Mutating a nanobody against a CpXC domain-containing protein

The target is a CpXC domain-containing protein from Hymenobacteraceae: MDALPPLHIEHEFEPVPALFQSMGTGQPFQTCLTCDCPLRQDGTAYLVEKSIKNYPEANLQDVIFEYAMCLTCAQKLREELSVDSKARIEAFFAQHVDLVARREALLSLPNPLNLDNWLSHCLVTGKPRQACSEYQIYAQCDGPDLVYGYLPYMISDEALEQMQELISPHTRQILDDFMDTHFGLPPELRALLHDKLVLI

The starting binder is a nanobody, numbered sequentially along its chain: QVQLQESGGGLVQPGGSLRLSCAASGSKRDFDRMGWYRQAPGKQREQVATIEIDGSPHYADSVKGRFTISRDNAKNTVYLQMNSLKPEDTAVYYCNARKESKNGRRKRSWGQGTQVTVSS

Every structure and binding effect described here is a computational prediction, not a measurement.

Could p.Lys107Leu, in the binder's CDR3 loop, weaken the interaction with the target? Yes, it is predicted to weaken it greatly. Lys107 lies against the target's Glu10 and Glu12, where a positive charge suits the acidic surroundings. With leucine the binder cannot be placed reliably, so the lost charge is only a possible explanation. The starting design remains the current lead.

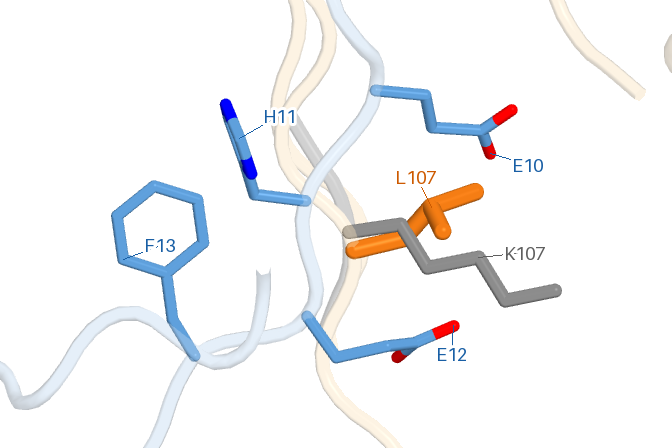
Binder mutation p.Lys107Leu beside target Glu10 and Glu12, with the old side chain gray, the new one orange and target residues blue. Throughout, dashed lines are the polar contacts of just the one model drawn; a bond that most other predictions lack is treated as absent in the text.

Does p.Arg106Lys, one position earlier in CDR3, weaken the interaction between the binder and the target? Yes, the modelled interaction weakens sharply, and the mutation is dropped. Binder Arg106 rests against target Phe13, part of a strand, and their backbones share a hydrogen bond. Lysine keeps the charge and could make the same bond, so these contacts do not explain why the variant lacks a dependable binding position.

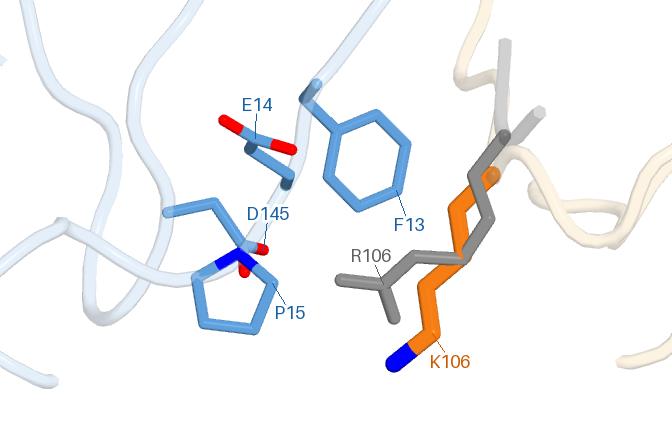
Binder mutation p.Arg106Lys near target Phe13, Glu14, Pro15 and Asp145.

What does p.Lys99Arg, also in CDR3, do to the strength of the complex? It is predicted to strengthen it. Binder Lys99 forms a salt bridge with Glu10 in a target loop. Arginine keeps that bridge and also settles against the glutamate, probably because its broad, flat guanidinium group offers more surface than lysine's amine. This variant becomes the current lead.

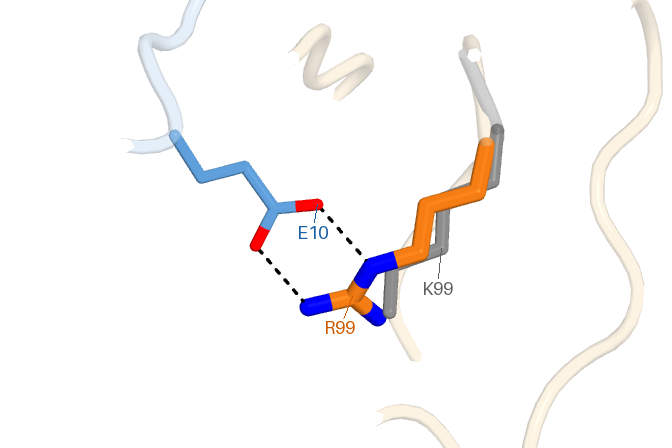
Binder mutation p.Lys99Arg beside target Glu10.

How would binding shift if the binder took on p.Arg106His and p.Arg108Lys? It would be expected to weaken greatly. In the current lead, both arginines touch target Phe13, and Arg108 also makes a backbone hydrogen bond with target His11 and a salt bridge with target Asp142. The shorter replacements may fit this surface less well, but their placement is uncertain and neither can be blamed alone. Both are discarded.

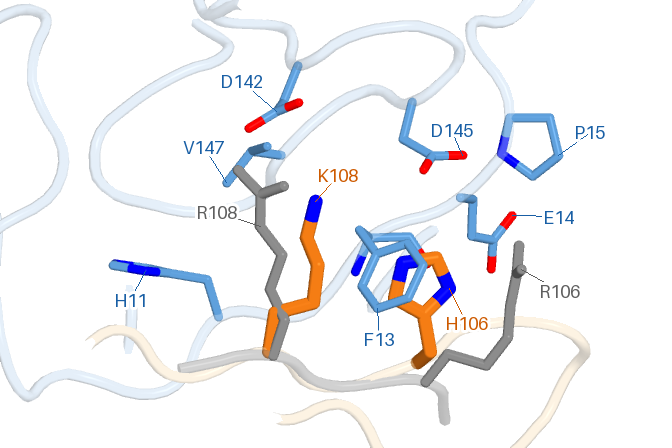
Binder mutations p.Arg106His and p.Arg108Lys, overlaid on the earlier pose near target His11, Phe13 and Asp142.

Could p.Arg99His together with p.Arg106Ser weaken the interaction? Yes, the predicted loss is large, and the current lead stands. Histidine, short and mostly neutral, is a poor substitute in the salt bridge from binder Arg99 to target Glu10, while serine has little surface to offer target Phe13. Either could matter, and no trustworthy arrangement of the complex emerges to separate them.

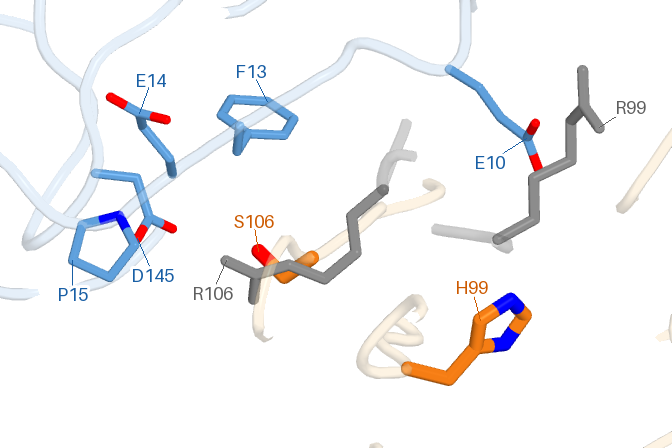
Binder mutations p.Arg99His and p.Arg106Ser near target Glu10 and Phe13.

Does p.Arg99Phe alone weaken the interaction? Yes, computed binding falls steeply. Phenylalanine still touches target Glu10 but cannot form a salt bridge. Contacts appear elsewhere: a backbone hydrogen bond from binder Val2 to target Glu10, and salt bridges from binder Arg98 and Lys107 to target Asp145 and Glu10, respectively. They do not compensate, which suggests that position 99 needs charge as well as bulk. Arg99 stays.

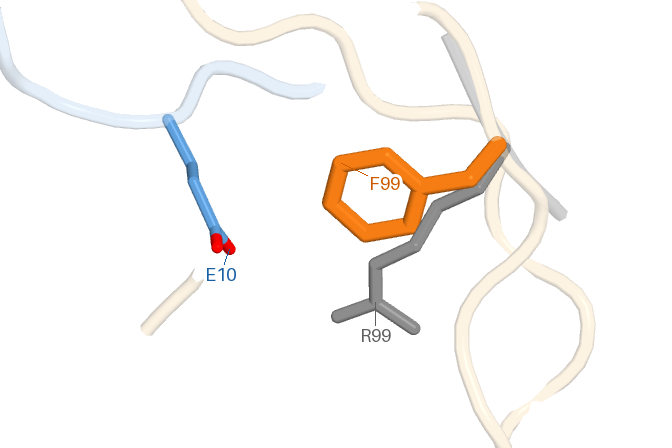
Binder mutation p.Arg99Phe beside target Glu10.

What does p.Arg106Lys do to the complex now that the binder carries Arg99? Nothing notable, by prediction. Lysine preserves both the backbone hydrogen bond and the close contact with target Phe13, and binder Ser109 comes against target Glu10. The same mutation is very costly in the starting design, so Arg99 may anchor the loop well enough to absorb it. With no clear gain, the current lead keeps Arg106.

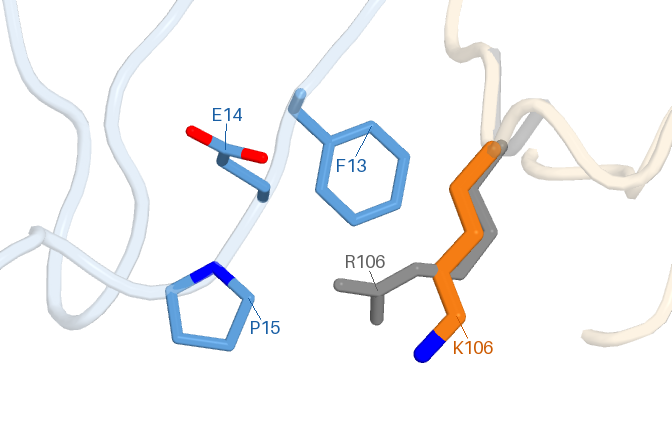
Binder mutation p.Arg106Lys near target Phe13, Glu14 and Pro15.

How would binding shift with p.Ser56Thr in CDR2 and p.Lys107Leu in CDR3? It is predicted to stay about the same. Binder position 56 has no lasting contact with the target in either form, and Leu107 lies along target Glu10 and Glu12 as lysine does. Binder Ser109 gains contact with target Glu10, while binder Gln47 loses its hydrogen bond to target Asp42. Leucine seems tolerable in this setting, perhaps again thanks to Arg99, but neither mutation is carried forward.

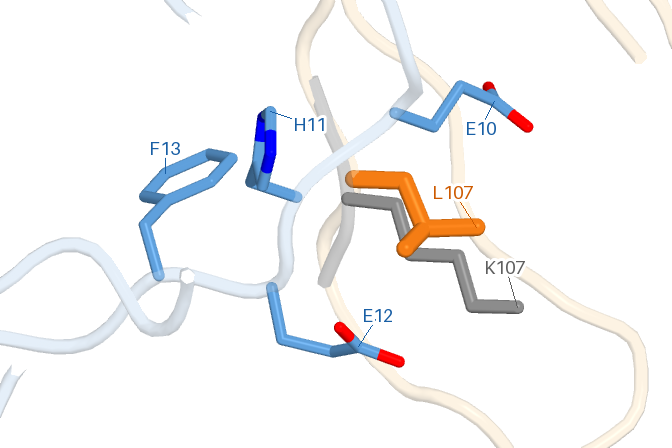
Binder mutation p.Lys107Leu alongside target Glu10 through Phe13.

Could p.Arg108Phe weaken the interaction with the target? Yes, it is expected to weaken it severely. An aromatic ring might seem a good partner for target Phe13, but it gives up the salt bridge to target Asp142 and puts rigid bulk beside the backbone bond to target His11. Crowding is plausible, though the variant's position is too uncertain to show it. The current lead is unchanged.

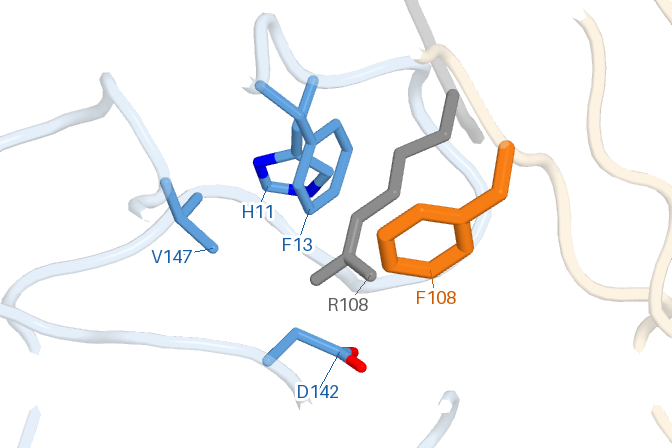
Binder mutation p.Arg108Phe among target His11, Phe13, Asp142 and Val147.

Does pairing p.Lys107Leu with p.Arg108Ala weaken the interaction? No, the modelled interaction tightens. Binder Leu107 maintains contact with target Glu10 and Glu12. Binder Ala108 loses the salt bridge to target Asp142, but keeps the contact with target Phe13 and the backbone pairing with target His11, and it now nestles against His11 with further hydrogen bonding. A small side chain may let the chains draw closer. Leucine's earlier neutral showing alongside Thr56 points toward alanine as the source of the gain, although alanine is not tested alone. Both mutations join Arg99 in the current lead.

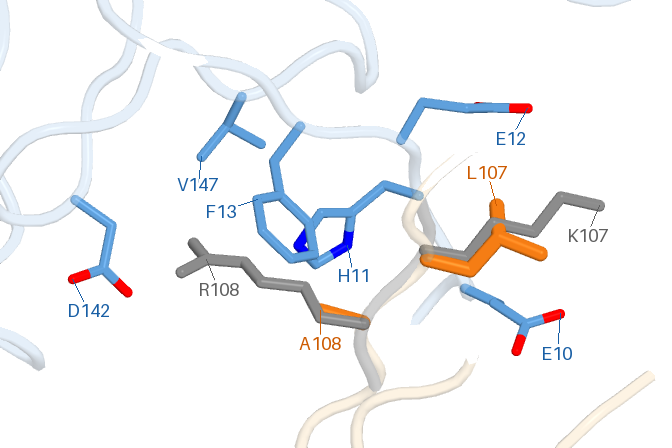
Binder mutations p.Lys107Leu and p.Arg108Ala near target Glu10 through Phe13 and Asp142.

What do p.Arg98Tyr and p.Leu107Trp do to the strength of the complex? They weaken it greatly in the prediction, leaving no well-defined fit. In the current lead, CDR3 residue Arg98 touches target Phe13 and forms a salt bridge with target Asp42. Tyrosine cannot supply that charge, and tryptophan may be too large for leucine's place against target Glu10 and Glu12. Their effects cannot be separated, and neither is kept.

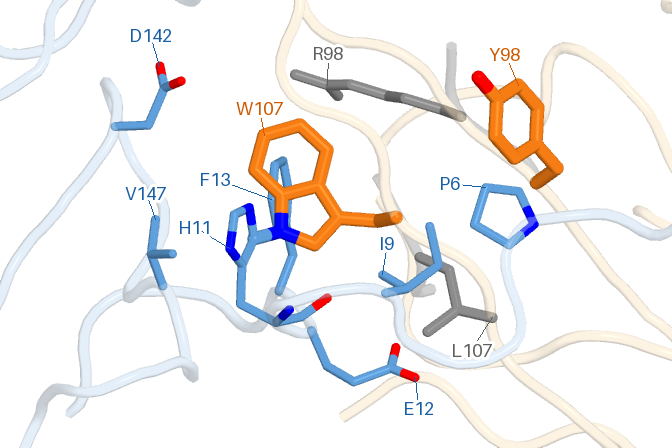
Binder mutations p.Arg98Tyr and p.Leu107Trp near target His11, Glu12 and Phe13.

How would binding shift if the binder took on p.Arg33Val in CDR1 and p.Leu107Pro? It would be expected to weaken sharply. Valine removes the salt bridge from binder Arg33 to target Asp42. Proline replaces the leucine lying on target Glu10 and Glu12, and could distort the binder's backbone between positions 106 and 108, which both bond to the target strand. Without a reliable model of this complex, both explanations remain inferences. The variant is set aside.

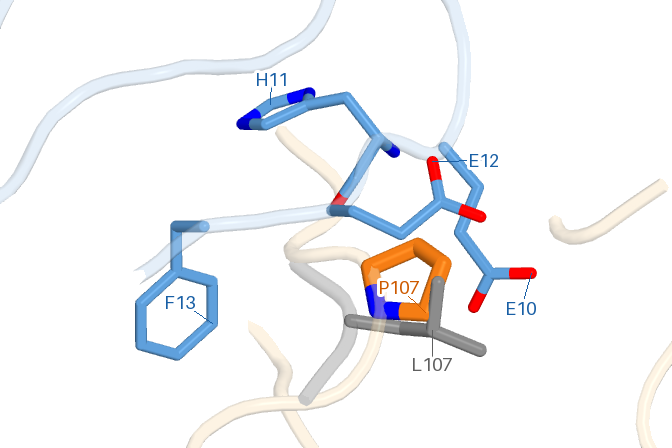
Binder mutation p.Leu107Pro, overlaid on the earlier pose beside target Glu10 through Phe13.

Could p.Arg98Ala by itself weaken the interaction? Yes, predicted binding drops heavily, and the binder no longer finds a clear position. A methyl group can neither pair with the charge of target Asp42 nor readily reach target Phe13. This single mutation shows that the Arg98 side chain matters to the prediction, without revealing which of its roles matters more. The current lead retains it.

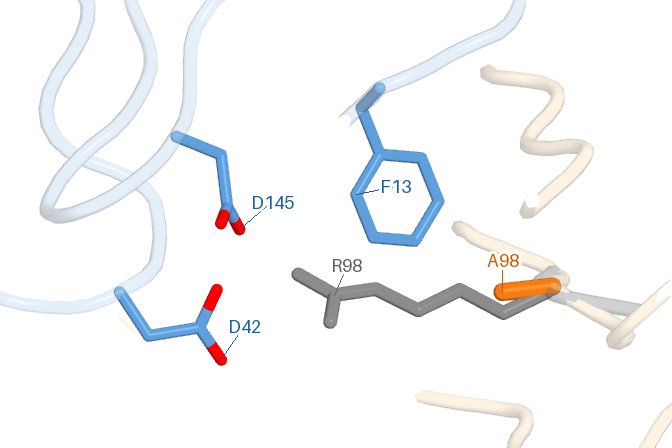
Binder mutation p.Arg98Ala, overlaid on the earlier pose near target Phe13, Asp42 and Asp145.

Does p.Arg33Tyr weaken the interaction between the binder and the target? Yes, the computed interaction is far weaker, with its geometry left in doubt. Tyrosine is large and can donate a hydrogen bond, but cannot reproduce the salt bridge from binder Arg33 to target Asp42. That loop aspartate appears to favor a positive partner here even with binder Arg98 nearby, and Arg33 stays.

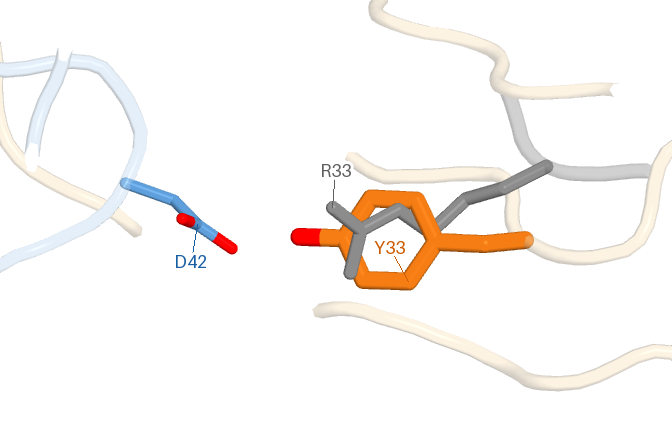
Binder mutation p.Arg33Tyr beside target Asp42.

What do p.Ala108His and p.Ser109Asn do to the strength of the complex? They are predicted to weaken it greatly and are not kept. Binder Ala108 fits closely against target His11 and Phe13, whereas binder Ser109 only grazes target Glu10. A histidine ring could push the paired backbones apart, but the new contacts cannot be established, and asparagine may contribute too.

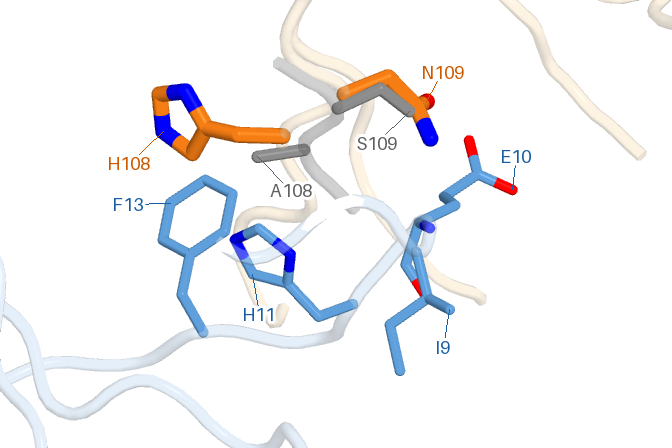
Binder mutations p.Ala108His and p.Ser109Asn, overlaid on the earlier pose near target Glu10, His11 and Phe13.

How would binding shift with p.Leu107Ala and p.Ala108Thr? It would be expected to fall a long way. Trimming binder Leu107 removes surface that meets target Glu10 and Glu12, while threonine adds a branch right beside the backbone that pairs with target His11. Either could spoil the fit, and no convincing complex emerges to show which does. The current lead holds.

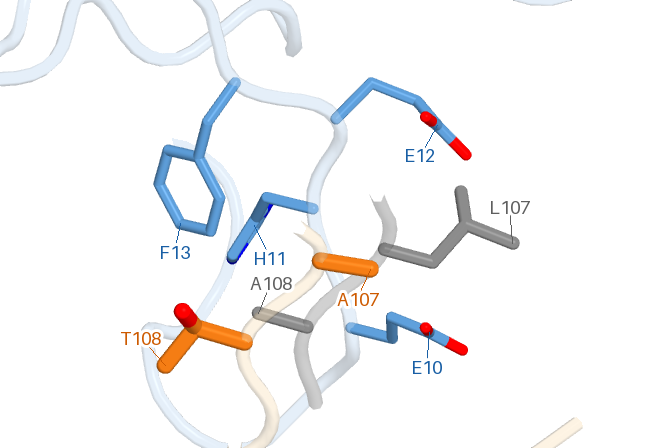
Binder mutations p.Leu107Ala and p.Ala108Thr alongside target Glu10 through Phe13.

Could p.Arg106Val weaken the interaction with the target? Yes, the predicted loss is large, and the binder's placement becomes unreliable. Valine generally suits strands and could keep the backbone bond to target Phe13, but may be too short to lie along that residue as binder Arg106 does. Length cannot be the whole story, since lysine is tolerated in one background and not another. Arg106 remains.

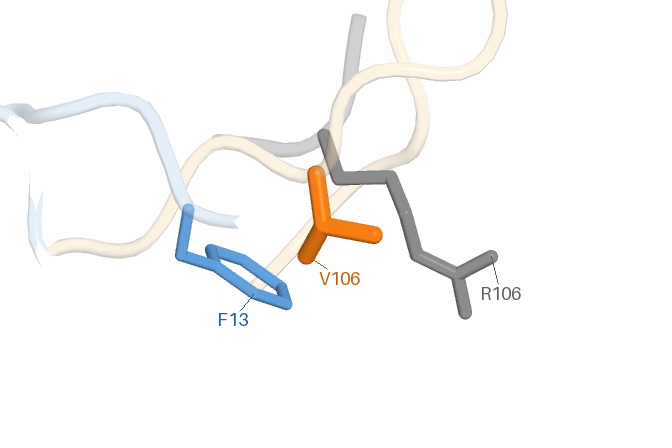
Binder mutation p.Arg106Val, overlaid on the earlier pose beside target Phe13.

Does p.Ala108Phe with p.Ser109Asn weaken the interaction? Yes, modelled binding is much weaker, with no settled arrangement, and the variant is dropped. Phenylalanine probably overfills the space that binder Ala108 occupies against target His11 and Phe13, in line with its earlier result in place of arginine. Asparagine replaces a serine with only a glancing contact to target Glu10, but its share of the loss is unknown.

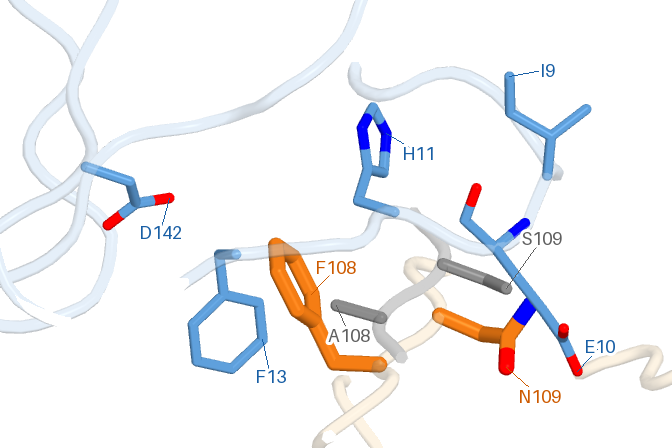
Binder mutations p.Ala108Phe and p.Ser109Asn near target Glu10, His11, Phe13 and Asp142.

The best design overall carries p.Lys99Arg, p.Lys107Leu and p.Arg108Ala. It is predicted to bind far better than the starting nanobody, and its interface is modelled with confidence.

Its sequence is: QVQLQESGGGLVQPGGSLRLSCAASGSKRDFDRMGWYRQAPGKQREQVATIEIDGSPHYADSVKGRFTISRDNAKNTVYLQMNSLKPEDTAVYYCNARRESKNGRRLASWGQGTQVTVSS

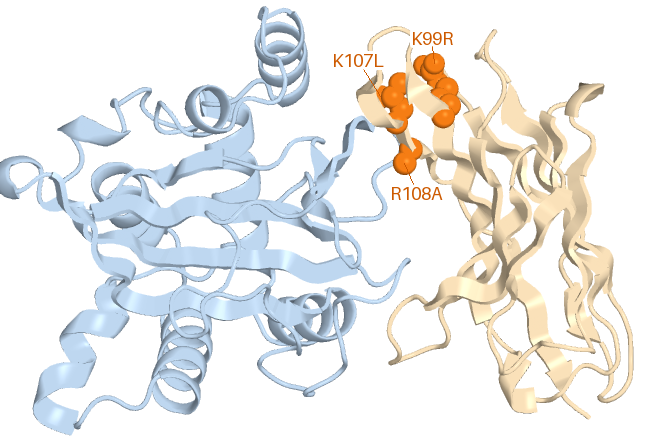
The final complex, with the target pale blue, the binder pale orange and side chains that differ from the start as orange spheres.

Against this target, the predictions favor a CDR3 that runs along the strand from His11 to Phe13, held by backbone hydrogen bonds from binder positions 106 and 108. Arginine is the dependable choice at 106. Alanine at 108 paired with leucine at 107 fares best, even at the cost of a salt bridge to target Asp142. Context matters, since binder Lys106 and Leu107 are tolerated only in variants that carry Arg99.

Around that strand, the predictions favor long, positive side chains facing the target's acids: binder Arg99 for target Glu10, and binder Arg33 and Arg98 for target Asp42. Binder Arg105 also pairs with target Glu12, and framework residues including Tyr37, Arg45 and Gln47 meet target Asp42, Gly43 and Asp142, though no variant tests these binder positions. The changes to avoid are removing the charge at binder positions 33, 98 or 99, placing a short side chain at 106, and putting a ring at 108. Threonine at 108, asparagine at 109, and proline, tryptophan or alanine at 107 also look unfavorable, but that evidence comes only from paired mutations.